# Designing an antibody Fv against a fungal EthD domain

The target is an EthD domain-containing protein from Pleosporales, and the sequence shown may be one domain of it.

Target: MSTQSVAIVVAYPSTHPETSEPLQFNMSYYLSHHLPLIERVWAPYGLQSWSINEFQNPCPLTGKTPPYLVQATVYFDTLENFRIALEKAVAETGPDLENFSNVQPVVWVGGEKGTGVVEGVVQ

The site spans a helical stretch from Phe82 to Phe100, helical residues such as His34, strand residues such as Val10 and Val107, and loops around His16 to Asn26 and Ser101 to Pro105.

Starting Fv: VH: QVQLVQSGAEVKKPGASVKVSCRASGYSDGINFIHWVRQAPGQGLEWMGWSILSSDVTNYTQKFQGRVTLTTDTSINTAYMELSRLRPDDTAVYYCARQTYLIGVLSPTGPWGQGTLVTVSS VL: QSVLTQPPSASGSPGQSVTISCTGTSNDVGKLLSLSWYQHHPGKAPKLMIYEVKIRASGVPDRFSGSKSGNTASLTVSGLQAEDEADYYCNSIGKKLGLVFGGGTKLTVL

Predicted structure:
């Protein structure tokens, strides 16, 4: 059995694409309520792990507004299992979006193509 | 272009059941919810429940729990709503409506079927 | 539980503006990504007019607009025409993706 995960990237735009309204994202709710919900309802269907990044605005390297301010990555054993999880849990997970975001996310599917650890210096 | 075509009008007696079909035609991507909404004479729109065309996942409003059954036949892309133990106040136009869920994005509800008049009279 | 309250009727003369309200009782209407407005003429299917509070559906004239303030969403019809006479429903997404409809507002064009 392959250990390679499927990565589902969920990214929240910095502004609404139709209305130009700024993103209002409740990170505290997301971490304390939404992600525990996701773990509970998706774990039976192959959820392995997740990570959340919040991007600095403006970006300290470019001085520009990032196109996305929040990115979640969830890892599943297979894409098919993600589809099953999505269907089985959509009634619980779908309505929760409005509790933390005023903008709908964009989504991509990817896979890890490599990893590396730079060995530390002893001393 | 996705269209929803519903079965024809029905006349039923109290105590009977009715089964209304809703066939989705045309191209359709993603997870397709089929909602059932009715409007009795002089009343507003009333949500009854939804099903997912591709699976057996359903949800019902509590008012209709135990009387409504939503099923699908994925081979012909058709959803069914069956309402049992009919009463005269179940006389209404019954609509199906599609809502899509595509990779974390929930569309507004539509398109809608043309409606099916169900008349329940003694 | 979400309840959406609309006035039962509204009216205006041709060319005037009319505003129909939709007030939530237990949910923040202004935060609902799913808040929509439907036009319903008797004998026809409901027609989506506005979604996400203020985005016009395709083919809907500019004279239809949506807005919000606090827990109240509003549909405004400017330049009122006879064909605008219909029932208007606000709609949001409730628990387990159930649909929550307002009671409807009958708009009469005088």
């Amino acid at each position: 059995m392959s250990t390679q995960s499927v990565a589902i990237v969920v990214a929240y735009p910095s502004t609404h694409p139709e209305t130009s309204e700024p993103l209002q994202f409740n990170m505290s709710y997301y971490l304390s309520h939404h992600l525990p919900l996701i773990e509970r309802v998706w774990a039976p269907y192959g959820l392995q792990s997740w990570s959340i990044n919040e991007f600095q605005n403006p970006c300290p390297l470019t001085g520009k507004t990032p196109p996305y301010l929040v990115q979640a990555t969830v890892y599943f054993d297979t894409l098919e299992n993600f589809r099953i999880a999505l269907e089985k849990a959509v009634a619980e997970t779908g309505p929760d979006l409005e509790n933390f975001s005023n903008v709908q996310p964009v989504v991509w599917v990817g896979g890890e193509k490599g990893t590396g650890v730079v060995e530390g210096v002893v001393q | 272009q996705v269209q929803l075509v519903q079965s024809g009008a029905e006349v039923k007696k109290p105590g009977a059941s009715v089964k209304v079909s809703c066939r989705a035609s045309g191209y359709s991507d993603g997870i397709n919810f089929i909602h059932w909404v009715r409007q009795a004479p002089g009343q507003g729109l009333e949500w009854m429940g939804w099903s997912i065309l591709s699976s057996d996942v359903t949800n019902y409003t509590q008012k209709f729990q135990g009387r409504v059954t939503l099923t699908t036949d994925t081979s012909i892309n058709t959803a069914y709503m069956e309402l049992s133990r009919l009463r005269p106040d179940d006389t209404a136009v019954y609509y199906c409506a599609r809502q899509t869920y595509l990779i974390g994005v929930l569309s507004p509800t539509g398109p809608w079927g043309q409606g099916t008049l169900v008349t329940v009279s003694s | 539980q979400s309840v959406l309250t609309q006035p039962p009727s509204a009216s205006g003369s041709p060319g005037q503006s009319v505003t129909i309200s939709c007030t939530g009782t237990s949910n923040d209407v202004g935060k609902l990504l799913s808040l929509s407005w439907y036009q319903h003429h008797p004998g026809k299917a409901p027609k989506l007019m506005i979604y996400e509070v203020k985005i016009r559906a395709s083919g809907v004239p500019d004279r239809f607009s949506g807005s919000k303030s606090g827990n109240t969403a509003s549909l405004t019809v400017s330049g009122l025409q006879a064909e605008d006479e219909a029932d208007y429903y606000c709609n949001s997404i409730g628990k387990k993706l159930g649909l929550v409809f307002g009671g409807g507002t009958k708009l009469t064009v005088l």

Binder residues are marked VH or VL and numbered sequentially along each chain; unmarked residues belong to the target. Each round mutates the incumbent, the best design so far. Every structure and every mutation's effect is inferred from computation, not measured.

## CDR-H2 and the light-chain loops

Q: What does VH Val57Lys do in CDR-H2?

A: Predicted binding is essentially unchanged, so the starting design remains the incumbent. Valine only grazes Glu87 and Lys88, while lysine reaches far enough to hydrogen-bond with the backbone of Lys88. Placing a positive charge beside a target lysine may offset that bond.

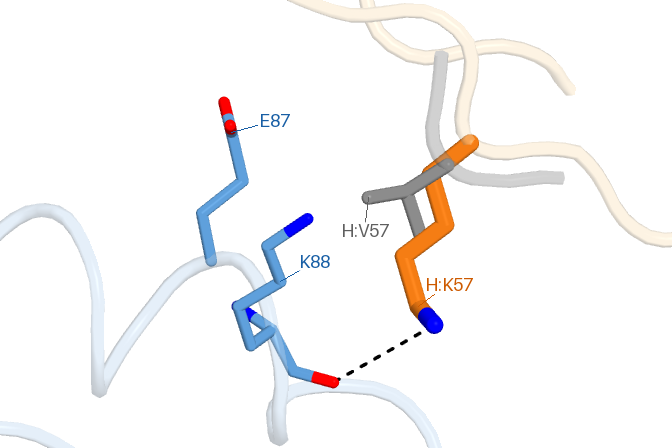
VH Val57Lys beside Glu87 and Lys88, with the old side chain gray, the new one orange and target residues blue. Throughout, dashed lines are the polar contacts of just the one model drawn; the text follows the consensus of the predictions, so the two can differ.

Q: How does VL Ser34Ile + Gly94Asp + Leu97Ile fare, across CDR-L1 and CDR-L3?

A: It is predicted to impair binding severely and is dropped. VL Ile34 keeps the backbone hydrogen bond to Glu98 but replaces serine's side-chain bond with packing. VL Asp94, like the glycine, hardly meets Pro95. VL Ile97 holds Val90 and Pro95 but loses the target's Gly94, and VL Lys96 stops packing against Ala91. CDR-L3 may fit the helix less well, though no single mutation can be blamed.

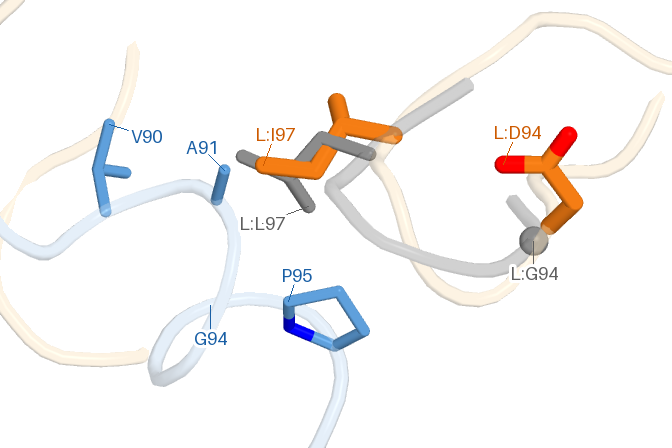
VL Leu97Ile and VL Gly94Asp with the target's Val90, Ala91, Gly94 and Pro95.

Q: What happens with VL Leu33Ser in CDR-L1?

A: It scores level with the incumbent, which stays. Leucine lies against Leu97, Glu98, Asn102 and Val103 and makes a backbone hydrogen bond to Glu98, whereas serine has no stable contact. The contacts do not explain why this loss is tolerated.

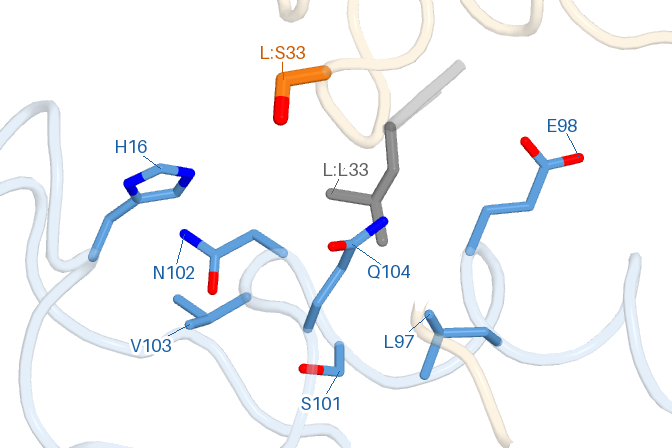
VL Leu33Ser near the target's Leu97, Glu98, Asn102 and Val103.

## CDR-H3 and the surrounding loops

Q: What follows from VH Gly104Tyr in CDR-H3?

A: The mutation is predicted to improve binding, and this design becomes the incumbent. Glycine only brushes Gln104 and Pro105. Tyrosine packs against His34, Leu97 and Pro105 and hydrogen-bonds to His34. Its ring probably fills space that glycine leaves empty, with the hydroxyl suiting the polar histidine. Elsewhere, VH Ser55 gains a hydrogen bond to Glu87, and VH Val105 settles against Gln104.

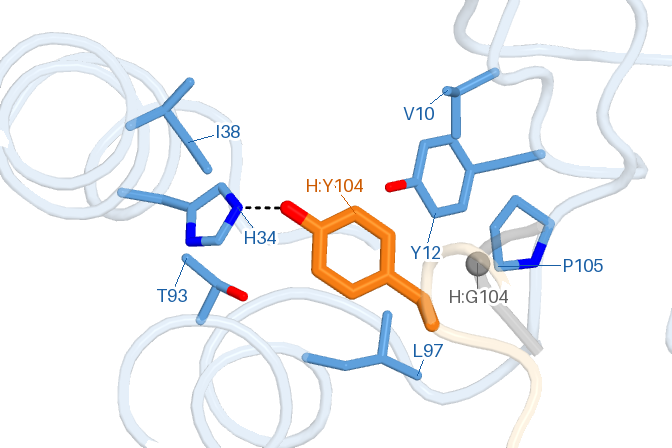
VH Gly104Tyr among the target's Val10, His34, Leu97 and Pro105.

Q: What about VH Ile31Pro + VL Ser34Ala + VL Ile55Tyr, in CDR-H1, CDR-L1 and CDR-L2?

A: The combination is computed to be strongly unfavorable and is discarded. In the incumbent, VH Ile31 covers Leu86, Glu87 and Val90, VL Ser34 hydrogen-bonds to Glu98, and VL Ile55 rests on Glu18 and Thr19. The mutant cannot be placed on the target with confidence, so its contacts are unknown. Disturbing separate parts of the interface together may be too much.

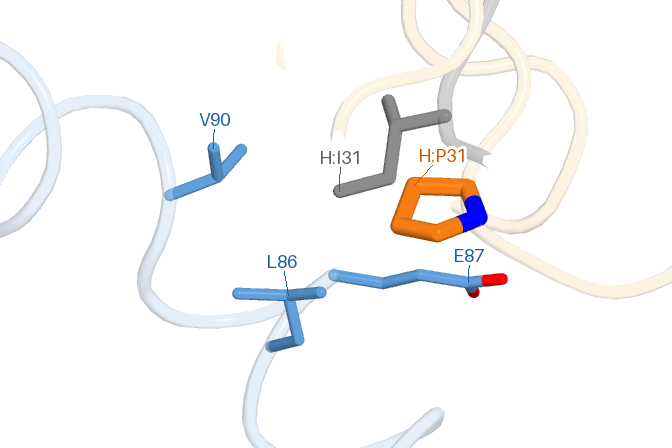
VH Ile31Pro with Leu86, Glu87 and Val90.

Q: Does VH Val105Ile matter in CDR-H3?

A: The predicted effect is neutral, and valine stays. Valine packs against Gln104, while isoleucine only skims Gln104 and Pro105, and the VH Ser55 bond to Glu87 disappears. Neither lost contact seems to contribute much.

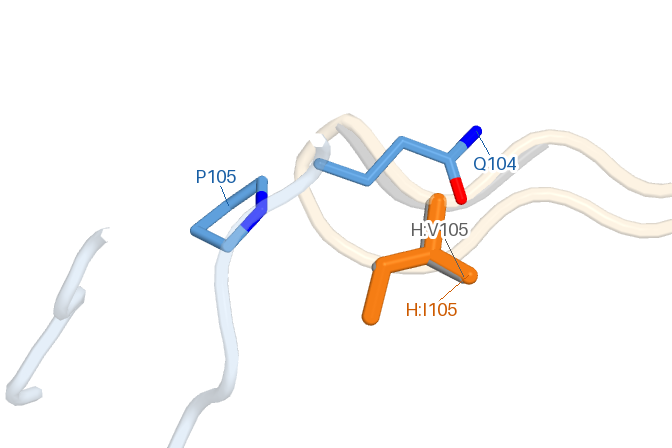
VH Val105Ile beside Gln104 and Pro105.

Q: Where does VH Phe33Leu + VH Val105Tyr + VL Leu33Arg land, across CDR-H1, CDR-H3 and CDR-L1?

A: It scores about the same as the incumbent and is not kept. VH Leu33 gives up phenylalanine's contact with Val90, and VH Tyr105 meets Gln104 as valine does. VL Arg33 leaves the target's Leu97, but packs against Glu98 and Asn102 and hydrogen-bonds to the Glu98 backbone. The VH Ser55 bond is lost. Gains and losses may cancel, or all may be small.

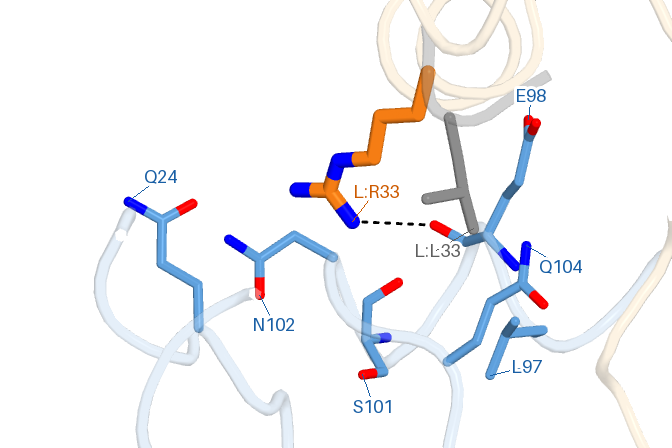
VL Leu33Arg near the target's Leu97, Glu98 and Asn102.

Q: What does VH Val57Arg bring to CDR-H2?

A: Predicted affinity holds steady, so the incumbent stands. Where valine hardly reaches, arginine hydrogen-bonds to the backbones of Glu87 and Lys88 and lies along Lys88. VH Tyr104 picks up Val10, while VH Ser55 lets go of Glu87. As with lysine, the positive charge may cancel the benefit.

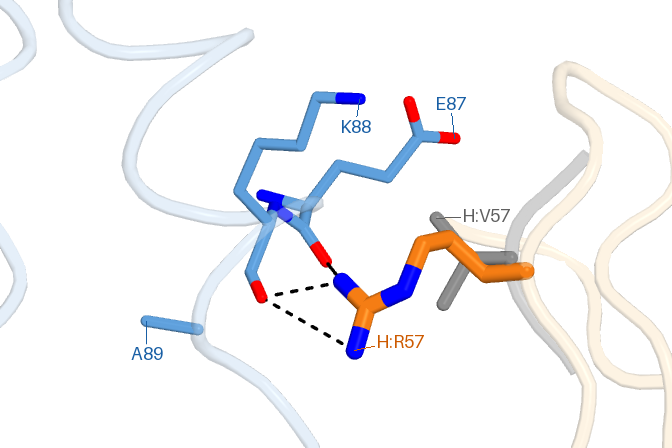
VH Val57Arg beside Glu87, Lys88 and Ala89.

Q: How does VH Ile31Trp + VH Val105Ile + VL Lys31Pro compare, across CDR-H1, CDR-H3 and CDR-L1?

A: It scores below the incumbent and is set aside. VH Trp31 keeps Leu86 and Glu87 but trades Val90 for Arg83, and VH Ile105 loosens from Gln104. VL Pro31 loses lysine's packing against Glu98 and its hydrogen bond to Asn99. Gains elsewhere, at Val10, Gln104 and Ala91, do not compensate. Since VH Val105Ile is neutral alone, the other mutations are likelier causes.

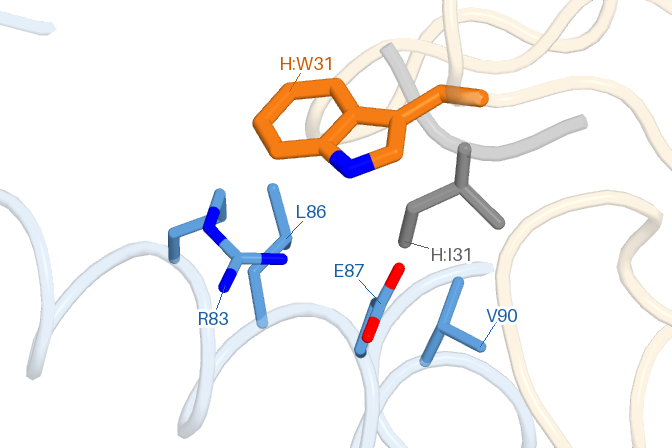
VH Ile31Trp with Arg83, Leu86, Glu87 and Val90.

Q: And VL Lys31Arg alone, in CDR-L1?

A: The computed effect is negligible, and lysine is retained. Arginine keeps the charge but only grazes Glu98 and loses the bond to Asn99; the VH Ser55 bond also goes. Lysine's particular contacts therefore seem dispensable.

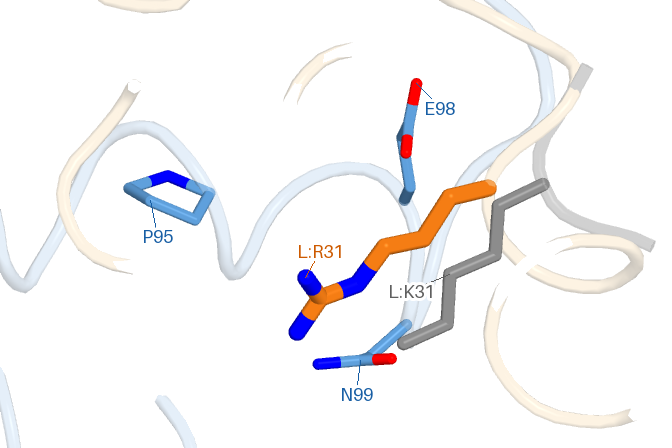
VL Lys31Arg near Pro95, Glu98 and Asn99.

Q: What comes of VH Ile103Leu + VH Tyr104Asn + VL Ile55Val, in CDR-H3 and CDR-L2?

A: Predicted affinity is lower, and the incumbent remains. VH Leu103 keeps Phe82 and Val107 but exchanges Val10 and Leu86 for Ile8. VH Asn104 still touches Leu97 and Pro105 but loses both the packing and the hydrogen bond at His34. VL Val55 holds Glu18 without Thr19, and VH Val105 slips off Gln104. Removing the tyrosine is a plausible cause, although this round does not isolate it.

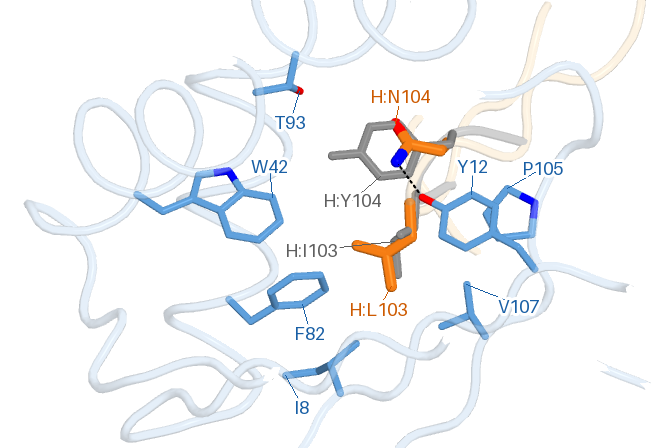
VH Tyr104Asn and VH Ile103Leu among Ile8, Phe82, Pro105 and Val107.

## CDR-H2 and CDR-H1 along the helix

Q: What does VH Val57Gln do in CDR-H2?

A: The predicted effect is positive, and glutamine joins VH Tyr104 in the new incumbent. Its amide hydrogen-bonds to the backbone of Glu87, a residue valine merely brushes. VH Tyr104 gains Val10 and VH Ser55 loses Glu87. Arginine produces these changes too, without benefit, so the difference may be that glutamine reaches the backbone without bringing a positive charge near Lys88.

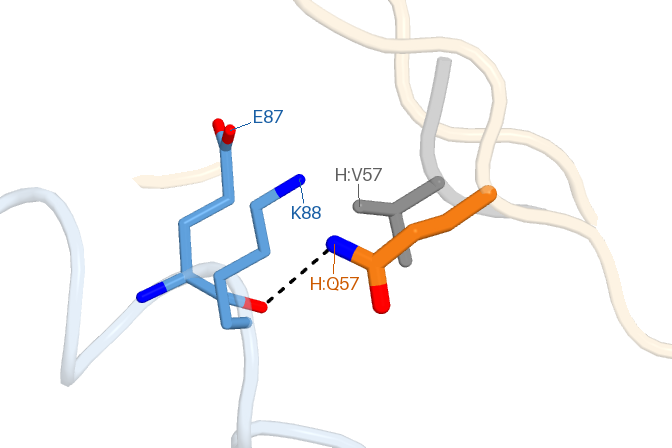
VH Val57Gln beside Glu87 and Lys88.

Q: What does VH Ile31Pro do by itself in CDR-H1?

A: It is predicted to impair binding, so isoleucine stays. The packing against Leu86, Glu87 and Val90 vanishes, and proline finds no lasting contact. VH Tyr101 and VL Leu97 also lose the target's Gly94, and VL Lys96 loses Ala91. Proline restricts the backbone and offers little reach, which may loosen the fit along the helix.

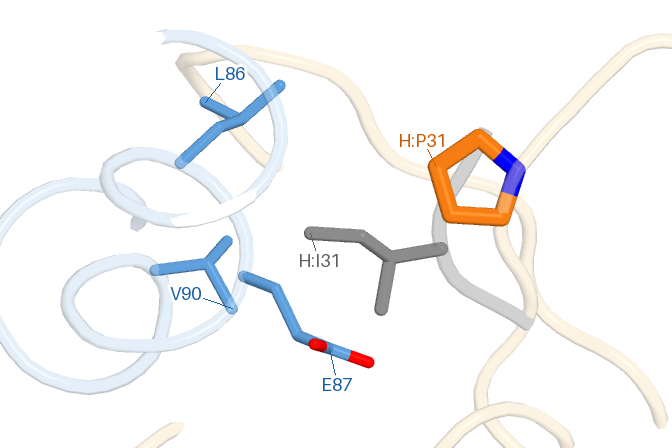
VH Ile31Pro near Leu86, Glu87 and Val90.

## CDR-L1 and CDR-H3 around Glu98 to Pro105

Q: How does VL Gly30His + Leu32Phe + Ser34His fare in CDR-L1?

A: It scores above the incumbent, and all three mutations are carried forward. Where glycine makes only glancing contact, VL His30 packs against Glu98, Phe100, Ser101 and Asn102 and hydrogen-bonds to the Gln24 backbone. VL Phe32 has no stable contact, replacing a leucine that only grazes Glu98. VL His34 gives up serine's bonds to Glu98 and rests on Gln104, which also gains packing from VL Leu33 and a hydrogen bond from VL Glu52. A polar ring at VL position 30 plausibly suits this largely polar surface, but the credit belongs to the set.

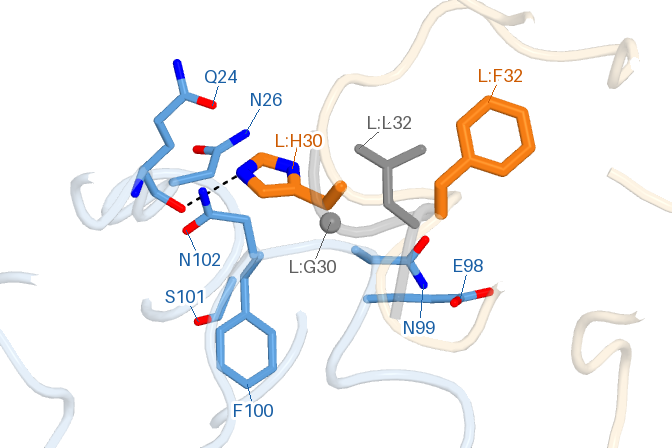
VL Gly30His and VL Leu32Phe near Gln24, Glu98, Phe100, Ser101 and Asn102.

Q: What does VH Val105Ile do in this setting?

A: Predicted binding is again about the same, and valine stays. Both side chains only skim Gln104 and Pro105. VL Val29 loses Gln24 and VL His30 loses Phe100 and Ser101, suggesting that those contacts are not essential.

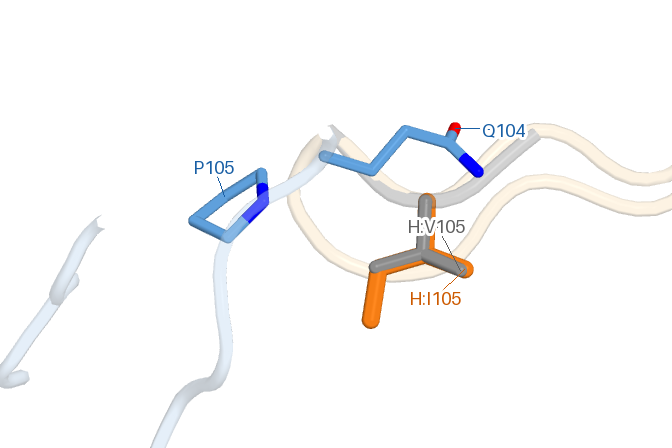
VH Val105Ile next to Gln104 and Pro105.

Q: What about VH Leu106Arg in CDR-H3?

A: It is computed to be unfavorable and is not adopted. Both residues make the backbone hydrogen bond to Gln104, so the contact changes lie elsewhere. VH Tyr101 loses Leu86, VL Val29 loses Gln24 and VL Lys31 loses Asn99, while VL His30 gains packing on Gln24 and VL Leu97 on Ala91. The charged side chain may unsettle neighboring loops, but the contacts give no direct explanation.

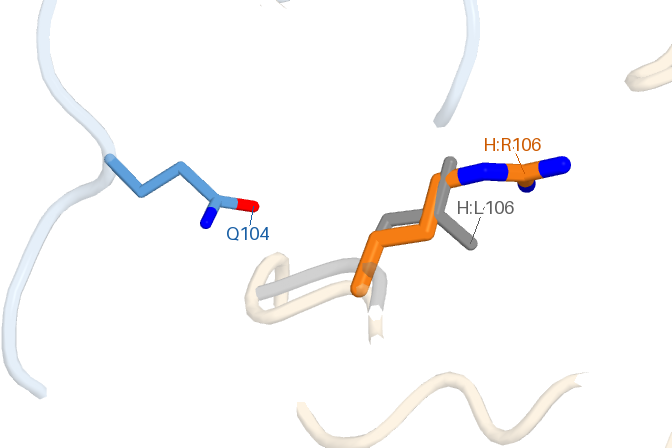
VH Leu106Arg beside Gln104.

Q: What does VL Leu33Arg do by itself in CDR-L1?

A: The predicted effect is negative, so leucine stays. Arginine hydrogen-bonds to the backbones of Glu98 and Ser101 and still packs against Glu98 and Asn102, but abandons Leu97, Val103 and Gln104. VL Val29 loses Gln24 and VL His30 loses Phe100 and Ser101, while VH Val105 regains Gln104. Earlier designs tolerate serine here, and arginine in combination, so the remodeled loop may have become less accommodating.

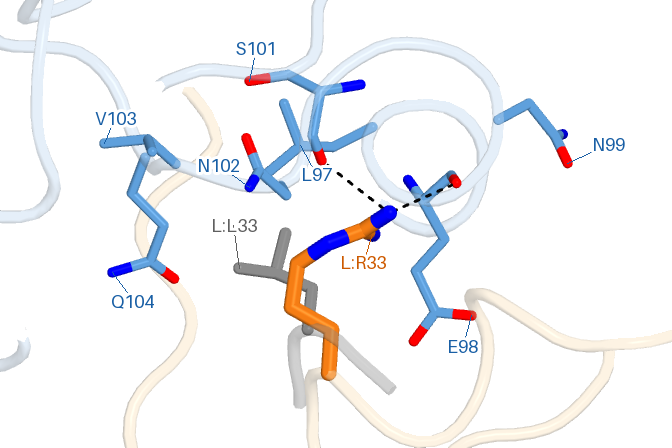
VL Leu33Arg among the target's Leu97, Glu98, Ser101, Asn102, Val103 and Gln104.

## The whole interface

The best design combines VH Val57Gln + Gly104Tyr with VL Gly30His + Leu32Phe + Ser34His. Its predicted binding is far better than the start's, and its modelled interface is confident.

Final Fv: VH: QVQLVQSGAEVKKPGASVKVSCRASGYSDGINFIHWVRQAPGQGLEWMGWSILSSDQTNYTQKFQGRVTLTTDTSINTAYMELSRLRPDDTAVYYCARQTYLIYVLSPTGPWGQGTLVTVSS VL: QSVLTQPPSASGSPGQSVTISCTGTSNDVHKFLHLSWYQHHPGKAPKLMIYEVKIRASGVPDRFSGSKSGNTASLTVSGLQAEDEADYYCNSIGKKLGLVFGGGTKLTVL

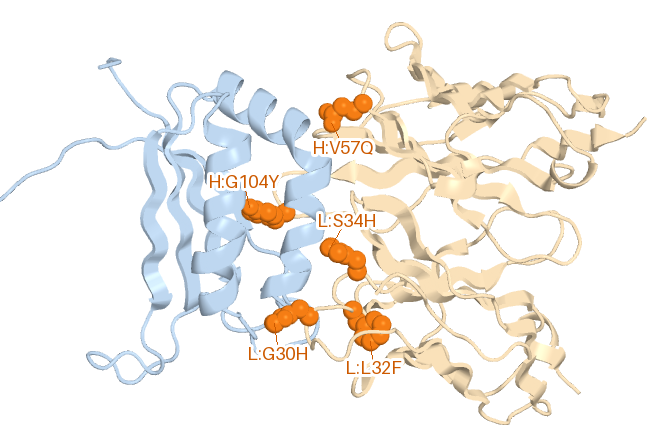
The final complex, with the target pale blue, the binder pale orange and side chains that differ from the start as orange spheres.

What does this target want? The predictions favor hydrophobic cover along the helix from Leu86 to Pro95, supplied by VH Ile31, Phe33, Trp50 and Tyr101 and VL Leu97. In CDR-H3, they favor tyrosine at VH 104, packing against Val10, His34, Leu97 and Pro105 and hydrogen-bonding to His34, beside VH Ile103 on Phe82, Leu86 and Val107. At VH 57, neutral glutamine is preferred for reaching the Glu87 backbone.

On the light chain, they favor VL His30, Phe32 and His34 as a set, with leucine at VL 33. VL Glu52 supplies hydrogen bonds to His16 and Gln104, and VL Lys54 a salt bridge to Glu21, though neither is tested by mutation.

The predictions argue against proline at VH 31, arginine at VH 106 and arginine at VL 33 in the remodeled loop. Positive charge at VH 57 and isoleucine at VH 105 offer no predicted gain, and an added hydrogen bond does not by itself mean higher predicted affinity.